# Reading a Binder Interface One Substitution at a Time: A TlpA Family Case

The target is a TlpA family protein disulfide reductase from *Salibacterium salarium*, possibly one domain of the full protein.

Target sequence: MPLKLKSEMPNIPDTQNWYNDRITKNDLIGEKPALVQFWSISCDLCKQAIPKVNKLCEELKDTITTLSVHMPRSAKDQDIEKVKKTAHKLGIKQPIFIDNNHHLTDAFQNEYVPTYFIFDKDGKLYYVQSGGGGIRLLRKKIHRVLWEQEN

Starting binder, the first running best: DRELRRFLRALLARRTPARVAAGEAEIREVFAGDPEGMADALFYFERIAEARSVDTAVRSFRRMRRALPDQRLFREMYRRLRRLFA

Here is the predicted structure of the unmutated complex.
């Protein structure tokens, strides 16, 4: 079971391997909703979804903050160079936290990939979506939290 | 899933470097013929041994079960680990 709705965003350690960029919890809270994506290089469903998530993130680049978390599901998934190469090939531009010791995985209580967490601007969990449920619903929930933030 | 939680509670209460090393040795013996399964079992055992709560350990154990397709080796590993942390 992932984090419960309205839970505070877990702390993000600054001692793990990052790719593309680093980001802090303070960067994710205060002004904009945040989208956190969990994926793995061994996850075909994730790889199929990532191009659509990339387009969503680009469309919303000024209205949401984003974080990608690589969650290994096997010892082979811990290969940092393979994670970097795959992320590059898939076009992932968000900061990527490489979670080889499952620190964020355990803090988010995440069980599956792909999983998407939406936090409101105050860092409270708004919505969680696991599996291949599609980007359409995820997009709707992001627009809903943006609307609620302004009204 | 009382039996799993009892085992993991005992593991967390009794985990010393020596017992963790012994658990790793048991895993290496069980998976001696399956290097990929061995690596995966050791990866998840480390996550379980480092868990800060029984709930976290349960989640990691379930991930390990899903990741290890050979049910016979998994059950043998589990049996040995239960004895080690009894």
């Amino acid at each position: 079971m992932p984090l419960k709705l309205k839970s505070e965003m877990p702390n993000i350690p600054d001692t793990q391997n990052w790719y593309n960029d680093r980001i802090t919890k303070n960067d994710l809270i205060g002004e904009k909703p945040a989208l956190v994506q969990f994926w793995s290089i061994s996850c075909d469903l994730c790889k199929q979804a990532i191009p659509k998530v990339n387009k969503l993130c680009e469309e919303l680049k000024d209205t949401i903050t984003t974080l990608s978390v690589h969650m290994p599901r096997s010892a082979k998934d811990q290969d940092i160079e393979k994670v970097k190469k795959t992320a590059h090939k898939l076009g992932i531009k968000q900061p990527i936290f490489i979670d080889n010791n499952h620190h964020l995985t355990d803090a988010f209580q995440n069980e599956y990939v792909p999983t998407y967490f939406i936090f409101d601007k105050d860092g409270k969990l708004y919505y969680v979506q696991s599996g291949g449920g599609g980007i359409r619903l995820l997009r709707k929930k992001i627009h809903r939290v943006l609307w609620e933030q302004e009204n | 899933d009382r039996e799993l939680r009892r085992f993991l509670r005992a593991l967390l209460a009794r985990r010393t470097p020596a017992r963790v090393a012994a658990g790793e040795a048991e895993i290496r013996e069980v998976f001696a013929g399956d290097p990929e399964g061995m690596a995966d079992a050791l990866f998840y055992f480390e996550r379980i041994a480092e868990a800060r709560s029984v709930d976290t350990a349960v989640r990691s154990f379930r991930r390990m079960r899903r990741a290890l397709p050979d049910q016979r080796l998994f059950r043998e590993m589990y049996r040995r680990l239960r004895r080690l942390f009894a």

Every structure and every outcome below is computed by a structure prediction model, and none has been checked at the bench.

## 1. F43M and T56S

Imagine a version of this binder that differs from the running best only by F43M and T56S. How would its affinity for the target compare? In the running best, Phe43 on the binder's third helix lies against the target's Pro72, Ser74, Gln78 and His102. Thr56, on the binder's fourth helix, rests against the target's Asp106.

Higher predicted affinity than the reference, so this variant becomes the running best. Met43 still covers Pro72, Ser74 and Gln78 but gives up His102, which the binder's Tyr44 now reaches. Ser56 hydrogen-bonds to Asp106, and the binder's Arg59 forms a salt bridge with that same acid. A likely reason is that methionine keeps the greasy contact while the small, polar serine suits a charged neighbor. The two substitutions arrive together, so their shares can't be separated.

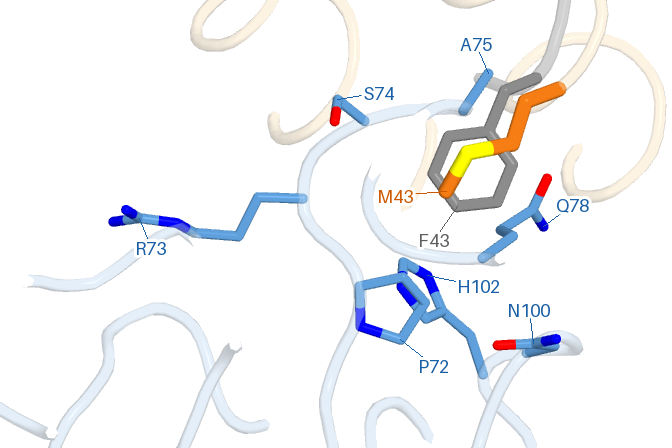
F43M in close-up, with the old side chain in gray, the new one in orange and target residues including Pro72, Ser74, Gln78 and His102 in blue. Only one of the repeated predictions is pictured each time, with dashes for its possible hydrogen bonds; some don't hold up in repeat predictions, and the text doesn't count them.

## 2. M38A and R47I

Suppose M38A and R47I were present. Would this binder become a poorer binder of the target? Met38, on helix 3, has no steady contact with the target. Arg47, further along that helix, lies over the target's Asn101 and His102 and hydrogen-bonds to the backbone of Asn101.

No, a better one by prediction, and it is carried forward. Ile47 loses the hydrogen bond but still covers Asn101 and His102. Elsewhere, the binder's Arg63 gains a salt bridge with the target's Glu111, while Glu36 keeps its salt bridge to Lys76 but no longer lies closely against it. Perhaps a nonpolar side chain can fill this spot without the cost of partly burying a charge. Ala38 still touches nothing, so the contacts don't show whether it helps.

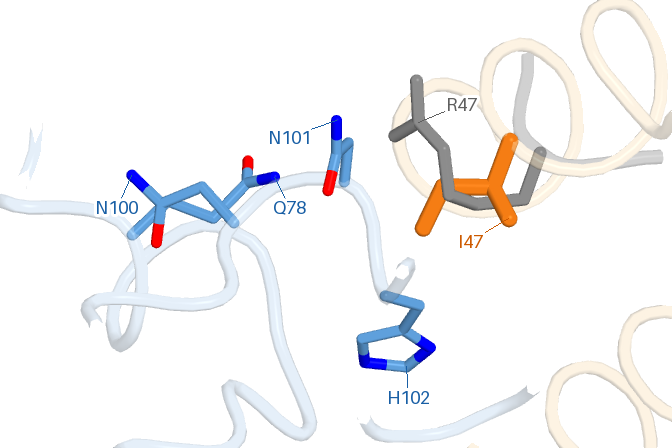
R47I in close-up, near the target's Gln78, Asn100, Asn101 and His102.

## 3. E36D and M43Q

Is the predicted binding of the binder to the target lower or higher after E36D and M43Q? Glu36, on helix 3, forms a salt bridge with the target's Lys76. Met43 sits against Pro72, Ser74 and Gln78.

Lower, and by a large margin; the running best stays as it was. The model no longer settles on a pose it trusts, so the new contacts can't be read. Aspartate keeps the negative charge on a shorter side chain, and glutamine puts a polar group where a nonpolar one had been. Either could plausibly hurt, and the pair doesn't say which does.

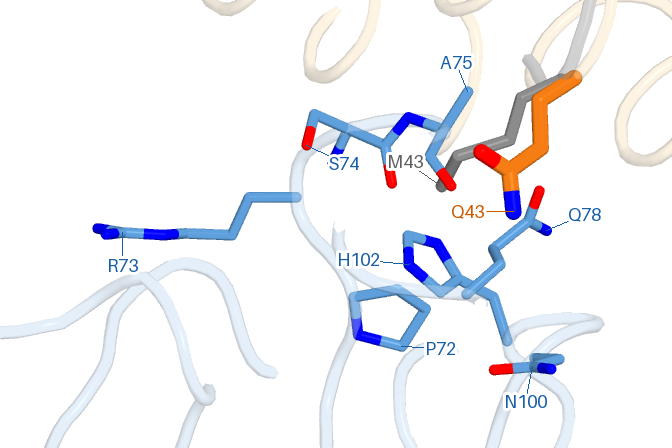
M43Q laid onto the earlier design's pose, near the target's Pro72, Ser74 and Gln78.

## 4. R59Q and R66H

May I ask you to tell me whether the R59Q and R66H variant is predicted to bind the target less or more avidly than the running best? Both arginines are on helix 4. Arg59 forms a salt bridge with the target's Asp106 and lies along Gln109, while Arg66 forms a salt bridge with Glu111.

Far less avidly, so it is set aside. The predicted pose is too uncertain to yield contacts. Glutamine is neutral and histidine is at best weakly charged near neutral pH, so the likely problem is lost positive charge opposite two target acids.

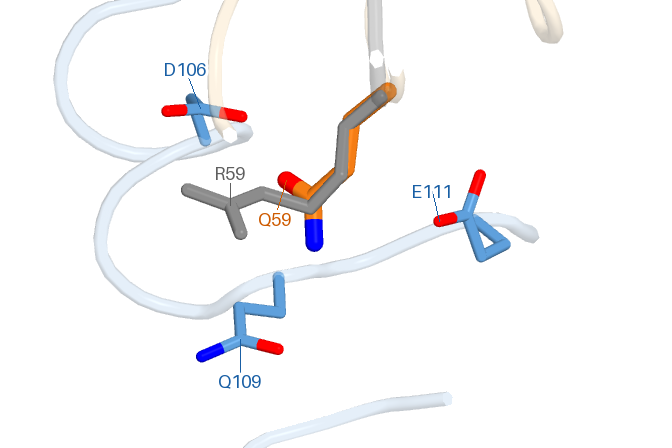
R59Q laid onto the earlier design's pose, near the target's Asp106, Gln109 and Glu111.

## 5. R63K and A67E

Rank R63K plus A67E against the running best: which is predicted to bind the target more strongly? Arg63, in the middle of helix 4, does a lot of work. It rests on the target's Thr105, forms salt bridges with Asp106 and Glu111, and hydrogen-bonds to the backbone of Asn110. Ala67, one turn along, only grazes the target's Arg73.

The reference binds far more strongly in the prediction, and it remains the running best. Confidence in the docked arrangement collapses. Lysine keeps the positive charge, so charge alone may not be enough here; arginine's larger polar head can serve several partners at once. Glu67 would bring a charge opposite to that of nearby Arg73, so its part in the loss is unclear.

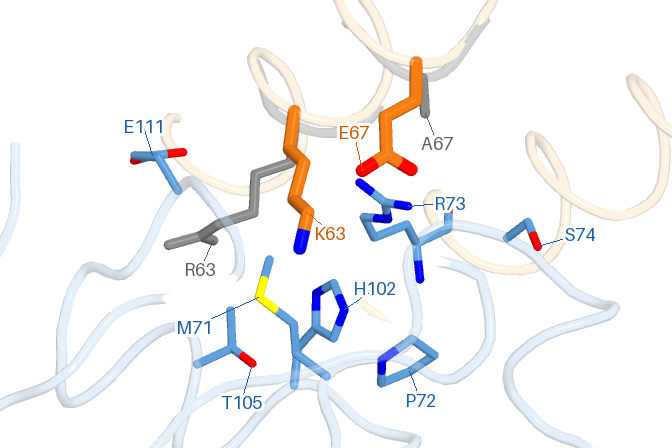
R63K and A67E laid onto the earlier design's pose, near target residues including Arg73, Thr105 and Glu111.

## 6. I47R and S56T

Imagine a version of this binder that differs from the running best only by I47R and S56T. How would its affinity for the target compare? Ile47 covers the target's Asn101 and His102, and Ser56 hydrogen-bonds to Asp106.

Lower predicted affinity than the reference, a plain loss, and the variant is not kept. Arg47 covers the same two residues and adds a hydrogen bond to the backbone of Asn101. Thr56 touches Asp106 without the hydrogen bond. Nearby, the binder's Arg59 trades its salt bridge with Asp106 for a hydrogen bond to Gln109, and Tyr44 loses His102. The weakened contacts around Asp106 may outweigh the gain at Asn101.

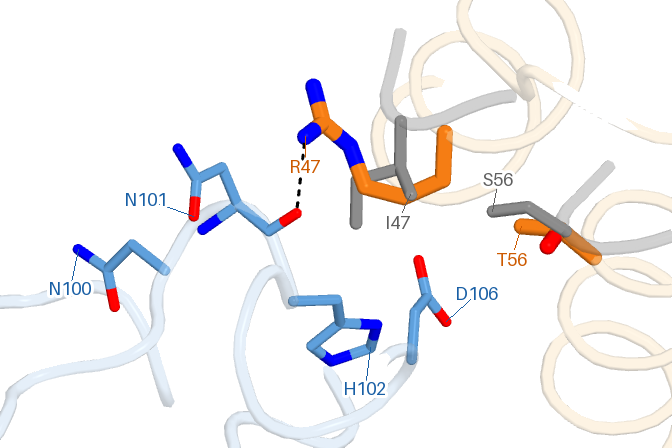
I47R and S56T in close-up, near the target's Asn100, Asn101, His102 and Asp106.

## 7. I47V and S56R

Suppose I47V and S56R were present. Would this binder become a poorer binder of the target? The residues replaced are the same two: Ile47 against Asn101 and His102, and Ser56 hydrogen-bonded to Asp106.

Yes, a far poorer one by prediction, and the running best holds. Yet the contacts look healthy. Val47 covers the same residues, Arg56 forms a salt bridge with Asp106, and Met43 gains His102. One possibility is that a bulky arginine crowds a spot where Arg59 and Arg63 already approach Asp106, but the contact list doesn't explain so large a drop.

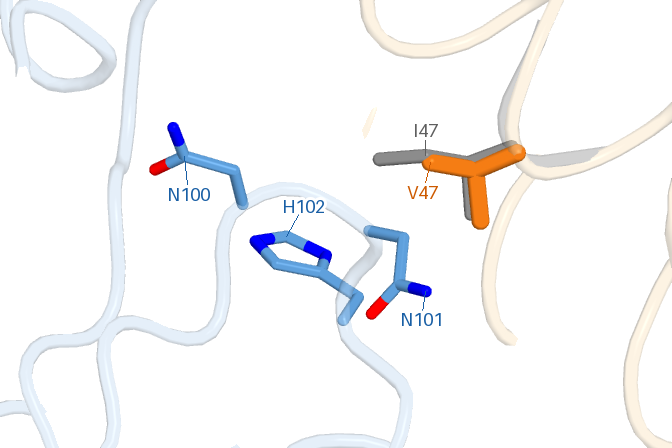
I47V in close-up, near the target's Asn100, Asn101 and His102.

## 8. R59N and R66E

Is the predicted binding of the binder to the target lower or higher after R59N and R66E? As before, Arg59 pairs with the target's Asp106 and lies along Gln109, and Arg66 pairs with Glu111.

Much lower, so nothing changes in the running best. No trustworthy pose emerges. Asn59 is short and neutral, and Glu66 would put a negative charge near the target's own Glu111, where repulsion is the natural expectation.

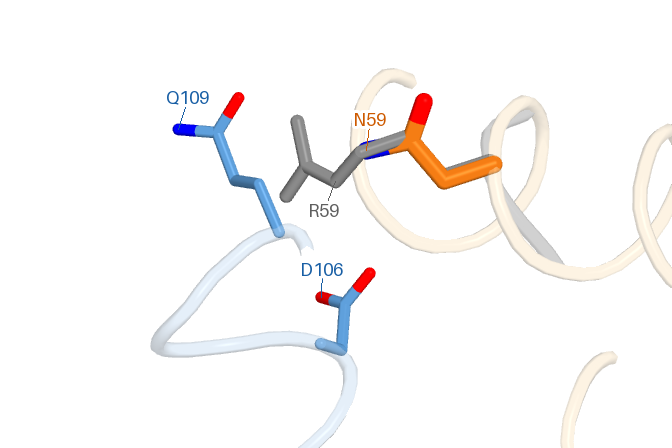
R59N laid onto the earlier design's pose, near the target's Asp106 and Gln109.

## 9. I47L and S56V

May I ask you to tell me whether the I47L and S56V variant is predicted to bind the target less or more avidly than the running best? Ile47 again covers Asn101 and His102, and Ser56 again holds Asp106 by a hydrogen bond.

Far less avidly, and it is dropped. Leu47 touches the same two residues. Val56 rests against Asp106 but can't hydrogen-bond to it through its side chain. Tyr44 also loses His102, and Arg63 loses Thr105. A nonpolar side chain beside an acid is a plausible weakness, though leucine's part remains open.

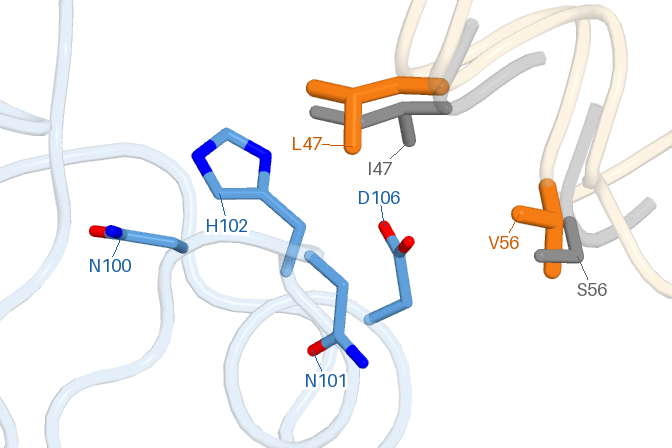
I47L and S56V in close-up, near the target's Asn100, Asn101, His102 and Asp106.

## 10. D40A and R59Q

Rank D40A plus R59Q against the running best: which is predicted to bind the target more strongly? Asp40, on helix 3, lies against the target's Ser74 and hydrogen-bonds to the backbone of Ala75. Arg59 has its salt bridge to Asp106 and its contact with Gln109.

The reference, by a wide margin, and it stays in place. The model offers no pose firm enough to interpret. Alanine's side chain can't make the hydrogen bond, and glutamine can't make the salt bridge, so both ends of the interface probably lose a polar anchor.

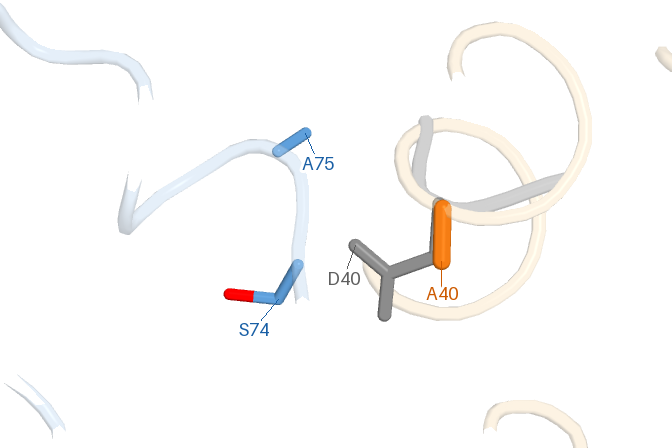
D40A laid onto the earlier design's pose, near the target's Ser74 and Ala75.

## 11. A39S and R59M

Imagine a version of this binder that differs from the running best only by A39S and R59M. How would its affinity for the target compare? Ala39, on helix 3, makes only slight contact with the target's Ala75. Arg59 is the residue paired with Asp106 and lying along Gln109.

Much lower predicted affinity than the reference, which is retained. Ser39 makes the same slight contact. Met59 still touches Asp106 and Gln109 but has no charge to offer, and Ser56 loses its hydrogen bond to Asp106. Coverage without charge seems a poor substitute beside this acid.

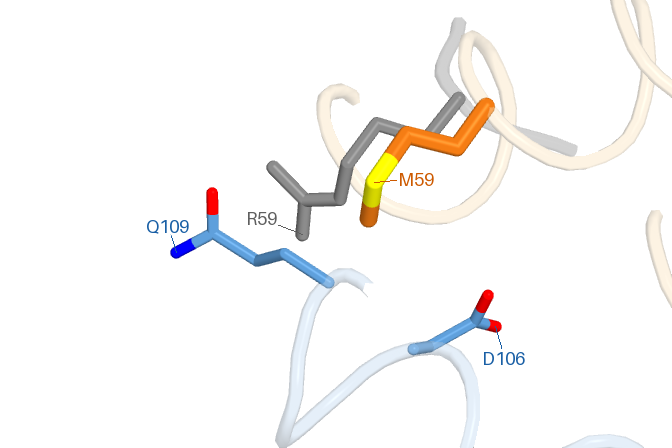
R59M in close-up, near the target's Asp106 and Gln109.

## 12. D40S and S56H

Suppose D40S and S56H were present. Would this binder become a poorer binder of the target? Asp40 touches Ser74 and hydrogen-bonds to the backbone of Ala75, while Ser56 hydrogen-bonds to Asp106.

Yes, a far poorer one in the prediction, so the running best is unchanged. Ser40 keeps both of the old contacts. His56 lies against Asp106 without the hydrogen bond. That loss, along with histidine's greater bulk, may contribute, but the contacts don't account for the size of the fall.

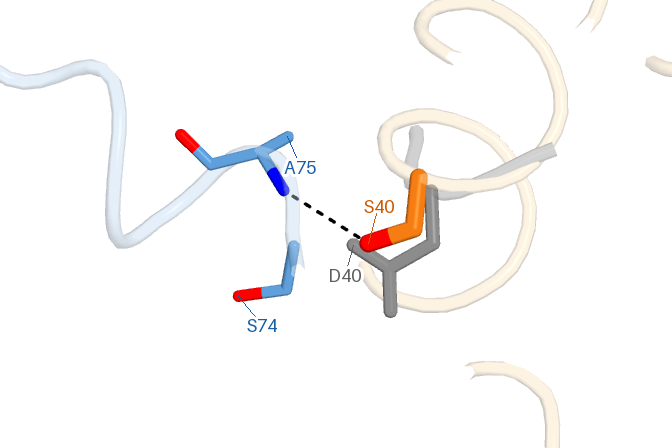
D40S in close-up, near the target's Ser74 and Ala75.

## 13. E36K and S56R

Is the predicted binding of the binder to the target lower or higher after E36K and S56R? Glu36 forms the salt bridge with the target's Lys76, and Ser56 the hydrogen bond to Asp106.

Far lower, and the variant goes no further. Lys36 has no steady contact with the target, as expected when two positive charges face each other. Arg56 does form a salt bridge with Asp106, but this evidently doesn't rescue the design.

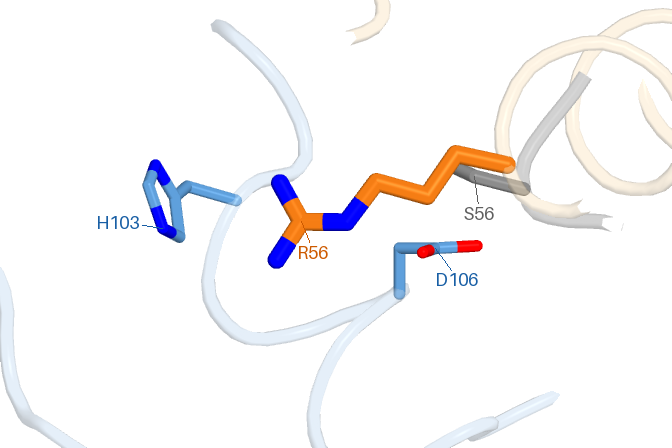
S56R in close-up, near the target's His103 and Asp106.

## 14. Y44F and S56N

May I ask you to tell me whether the Y44F and S56N variant is predicted to bind the target less or more avidly than the running best? Tyr44, on helix 3, lies over the target's Arg73 and His102 and hydrogen-bonds to the backbone of Arg73. Ser56 is bonded to Asp106.

Far less avidly; the earlier design is kept. The predicted complex is too uncertain to read. Phenylalanine keeps the aromatic ring but lacks the hydroxyl, so the hydrogen bond to Arg73's backbone can't survive. That may matter, though Asn56 could share the blame.

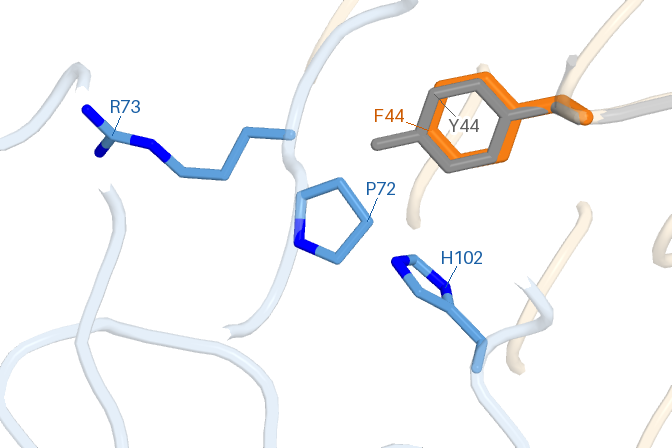
Y44F laid onto the earlier design's pose, near the target's Pro72, Arg73 and His102.

## 15. S56N and R59K

Rank S56N plus R59K against the running best: which is predicted to bind the target more strongly? Both replaced residues engage Asp106, Ser56 by a hydrogen bond and Arg59 by a salt bridge. Arg59 also lies along Gln109.

The reference, again by a large margin, and it carries on. Asn56 touches Asp106 without hydrogen-bonding, and Lys59 merely brushes Gln109. Lysine has the right charge, but here it doesn't reach a salt bridge, perhaps because its charged group is smaller and offers fewer ways to pair.

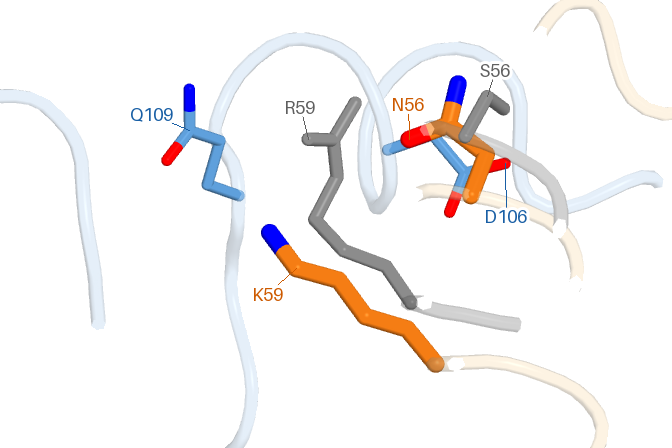
R59K and S56N in close-up, near the target's Asp106 and Gln109.

## 16. D40M and M43Y

Imagine a version of this binder that differs from the running best only by D40M and M43Y. How would its affinity for the target compare? Asp40 contacts Ser74 and the backbone of Ala75, and Met43 covers Pro72, Ser74 and Gln78.

Much lower predicted affinity than the reference, which stays. No reliable pose remains to compare. Met40 can't replace aspartate's hydrogen bond, and Tyr43 brings a bulkier, more polar side chain to a nonpolar contact. Either change could be responsible.

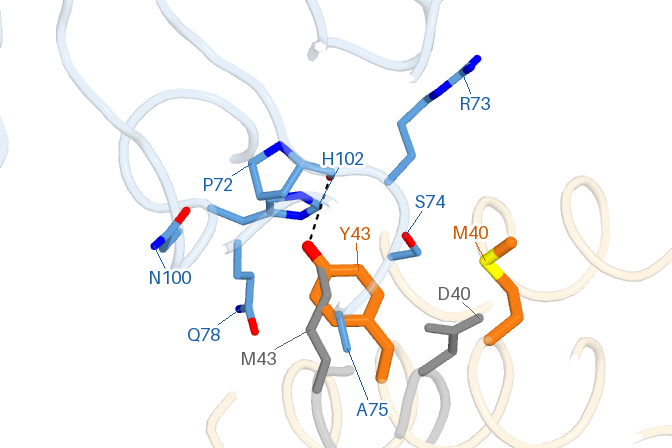
M43Y and D40M in close-up, near target residues including Pro72, Ser74, Ala75 and Gln78.

## 17. R52E and P69R

Suppose R52E and P69R were present. Would this binder become a poorer binder of the target? Arg52 and Pro69 both sit in loops of the binder, and neither has a steady contact with the target.

No, a better one by prediction, and it becomes the running best. Glu52 and Arg69 don't touch the target either, so the contacts don't explain the gain. An effect on the binder's own fold or its overall charge pattern is possible, but nothing here settles it.

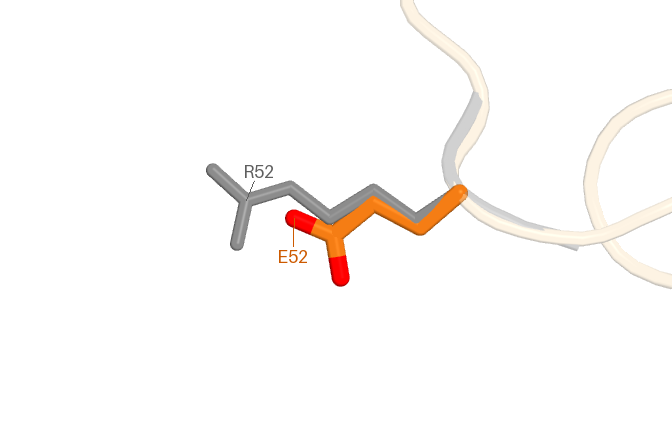
R52E in close-up, with no target residue close enough to be drawn.

## The final design

The last variant is the overall best, predicted to be far better than the starting design. It carries F43M, T56S, M38A, R47I, R52E and P69R.

Final binder: DRELRRFLRALLARRTPARVAAGEAEIREVFAGDPEGAADALMYFEIIAEAESVDSAVRSFRRMRRALRDQRLFREMYRRLRRLFA

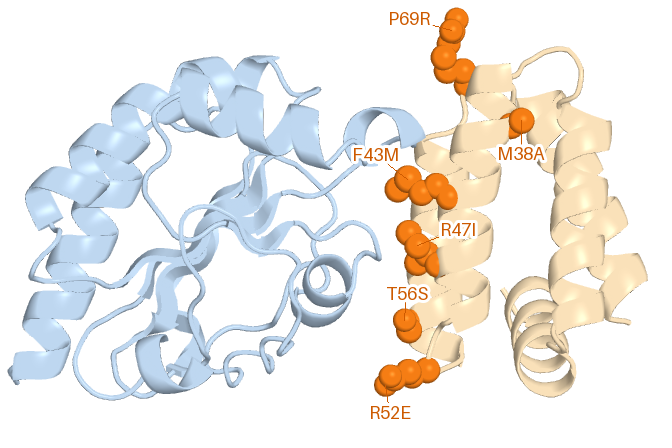
The whole final complex, with the target in pale blue, the binder in pale orange and the side chains that differ from the start as orange spheres.

## What this target wants from a binder

The predictions favor two neighboring helices with different jobs. On helix 3, position 36 calls for a negative charge facing Lys76, and glutamate is the only residue there in any successful design. Position 40 favors aspartate, which bonds to the backbone of Ala75; serine keeps that contact, yet its variant still fails. Position 43 wants a flexible, nonpolar side chain, with methionine favored over phenylalanine. Position 44 favors tyrosine, which combines an aromatic face with a hydroxyl. At position 47, isoleucine is favored, although valine, leucine and arginine were each tried only alongside a change at 56.

Helix 4 faces the target's acids, Asp106 and Glu111. Positions 59, 63 and 66 favor arginine, and at 59 and 63 even lysine appears in variants that do far worse. Position 56, in their midst, favors small serine over every larger residue tried.

What to avoid, then, is neutral or negative side chains at the arginine positions, positive charge at 36, and bulk at 56. Most of these lessons come from paired substitutions, so they are leanings rather than isolated effects. The loop changes at 52 and 69 add a caution: a predicted gain can come from residues that never touch the target.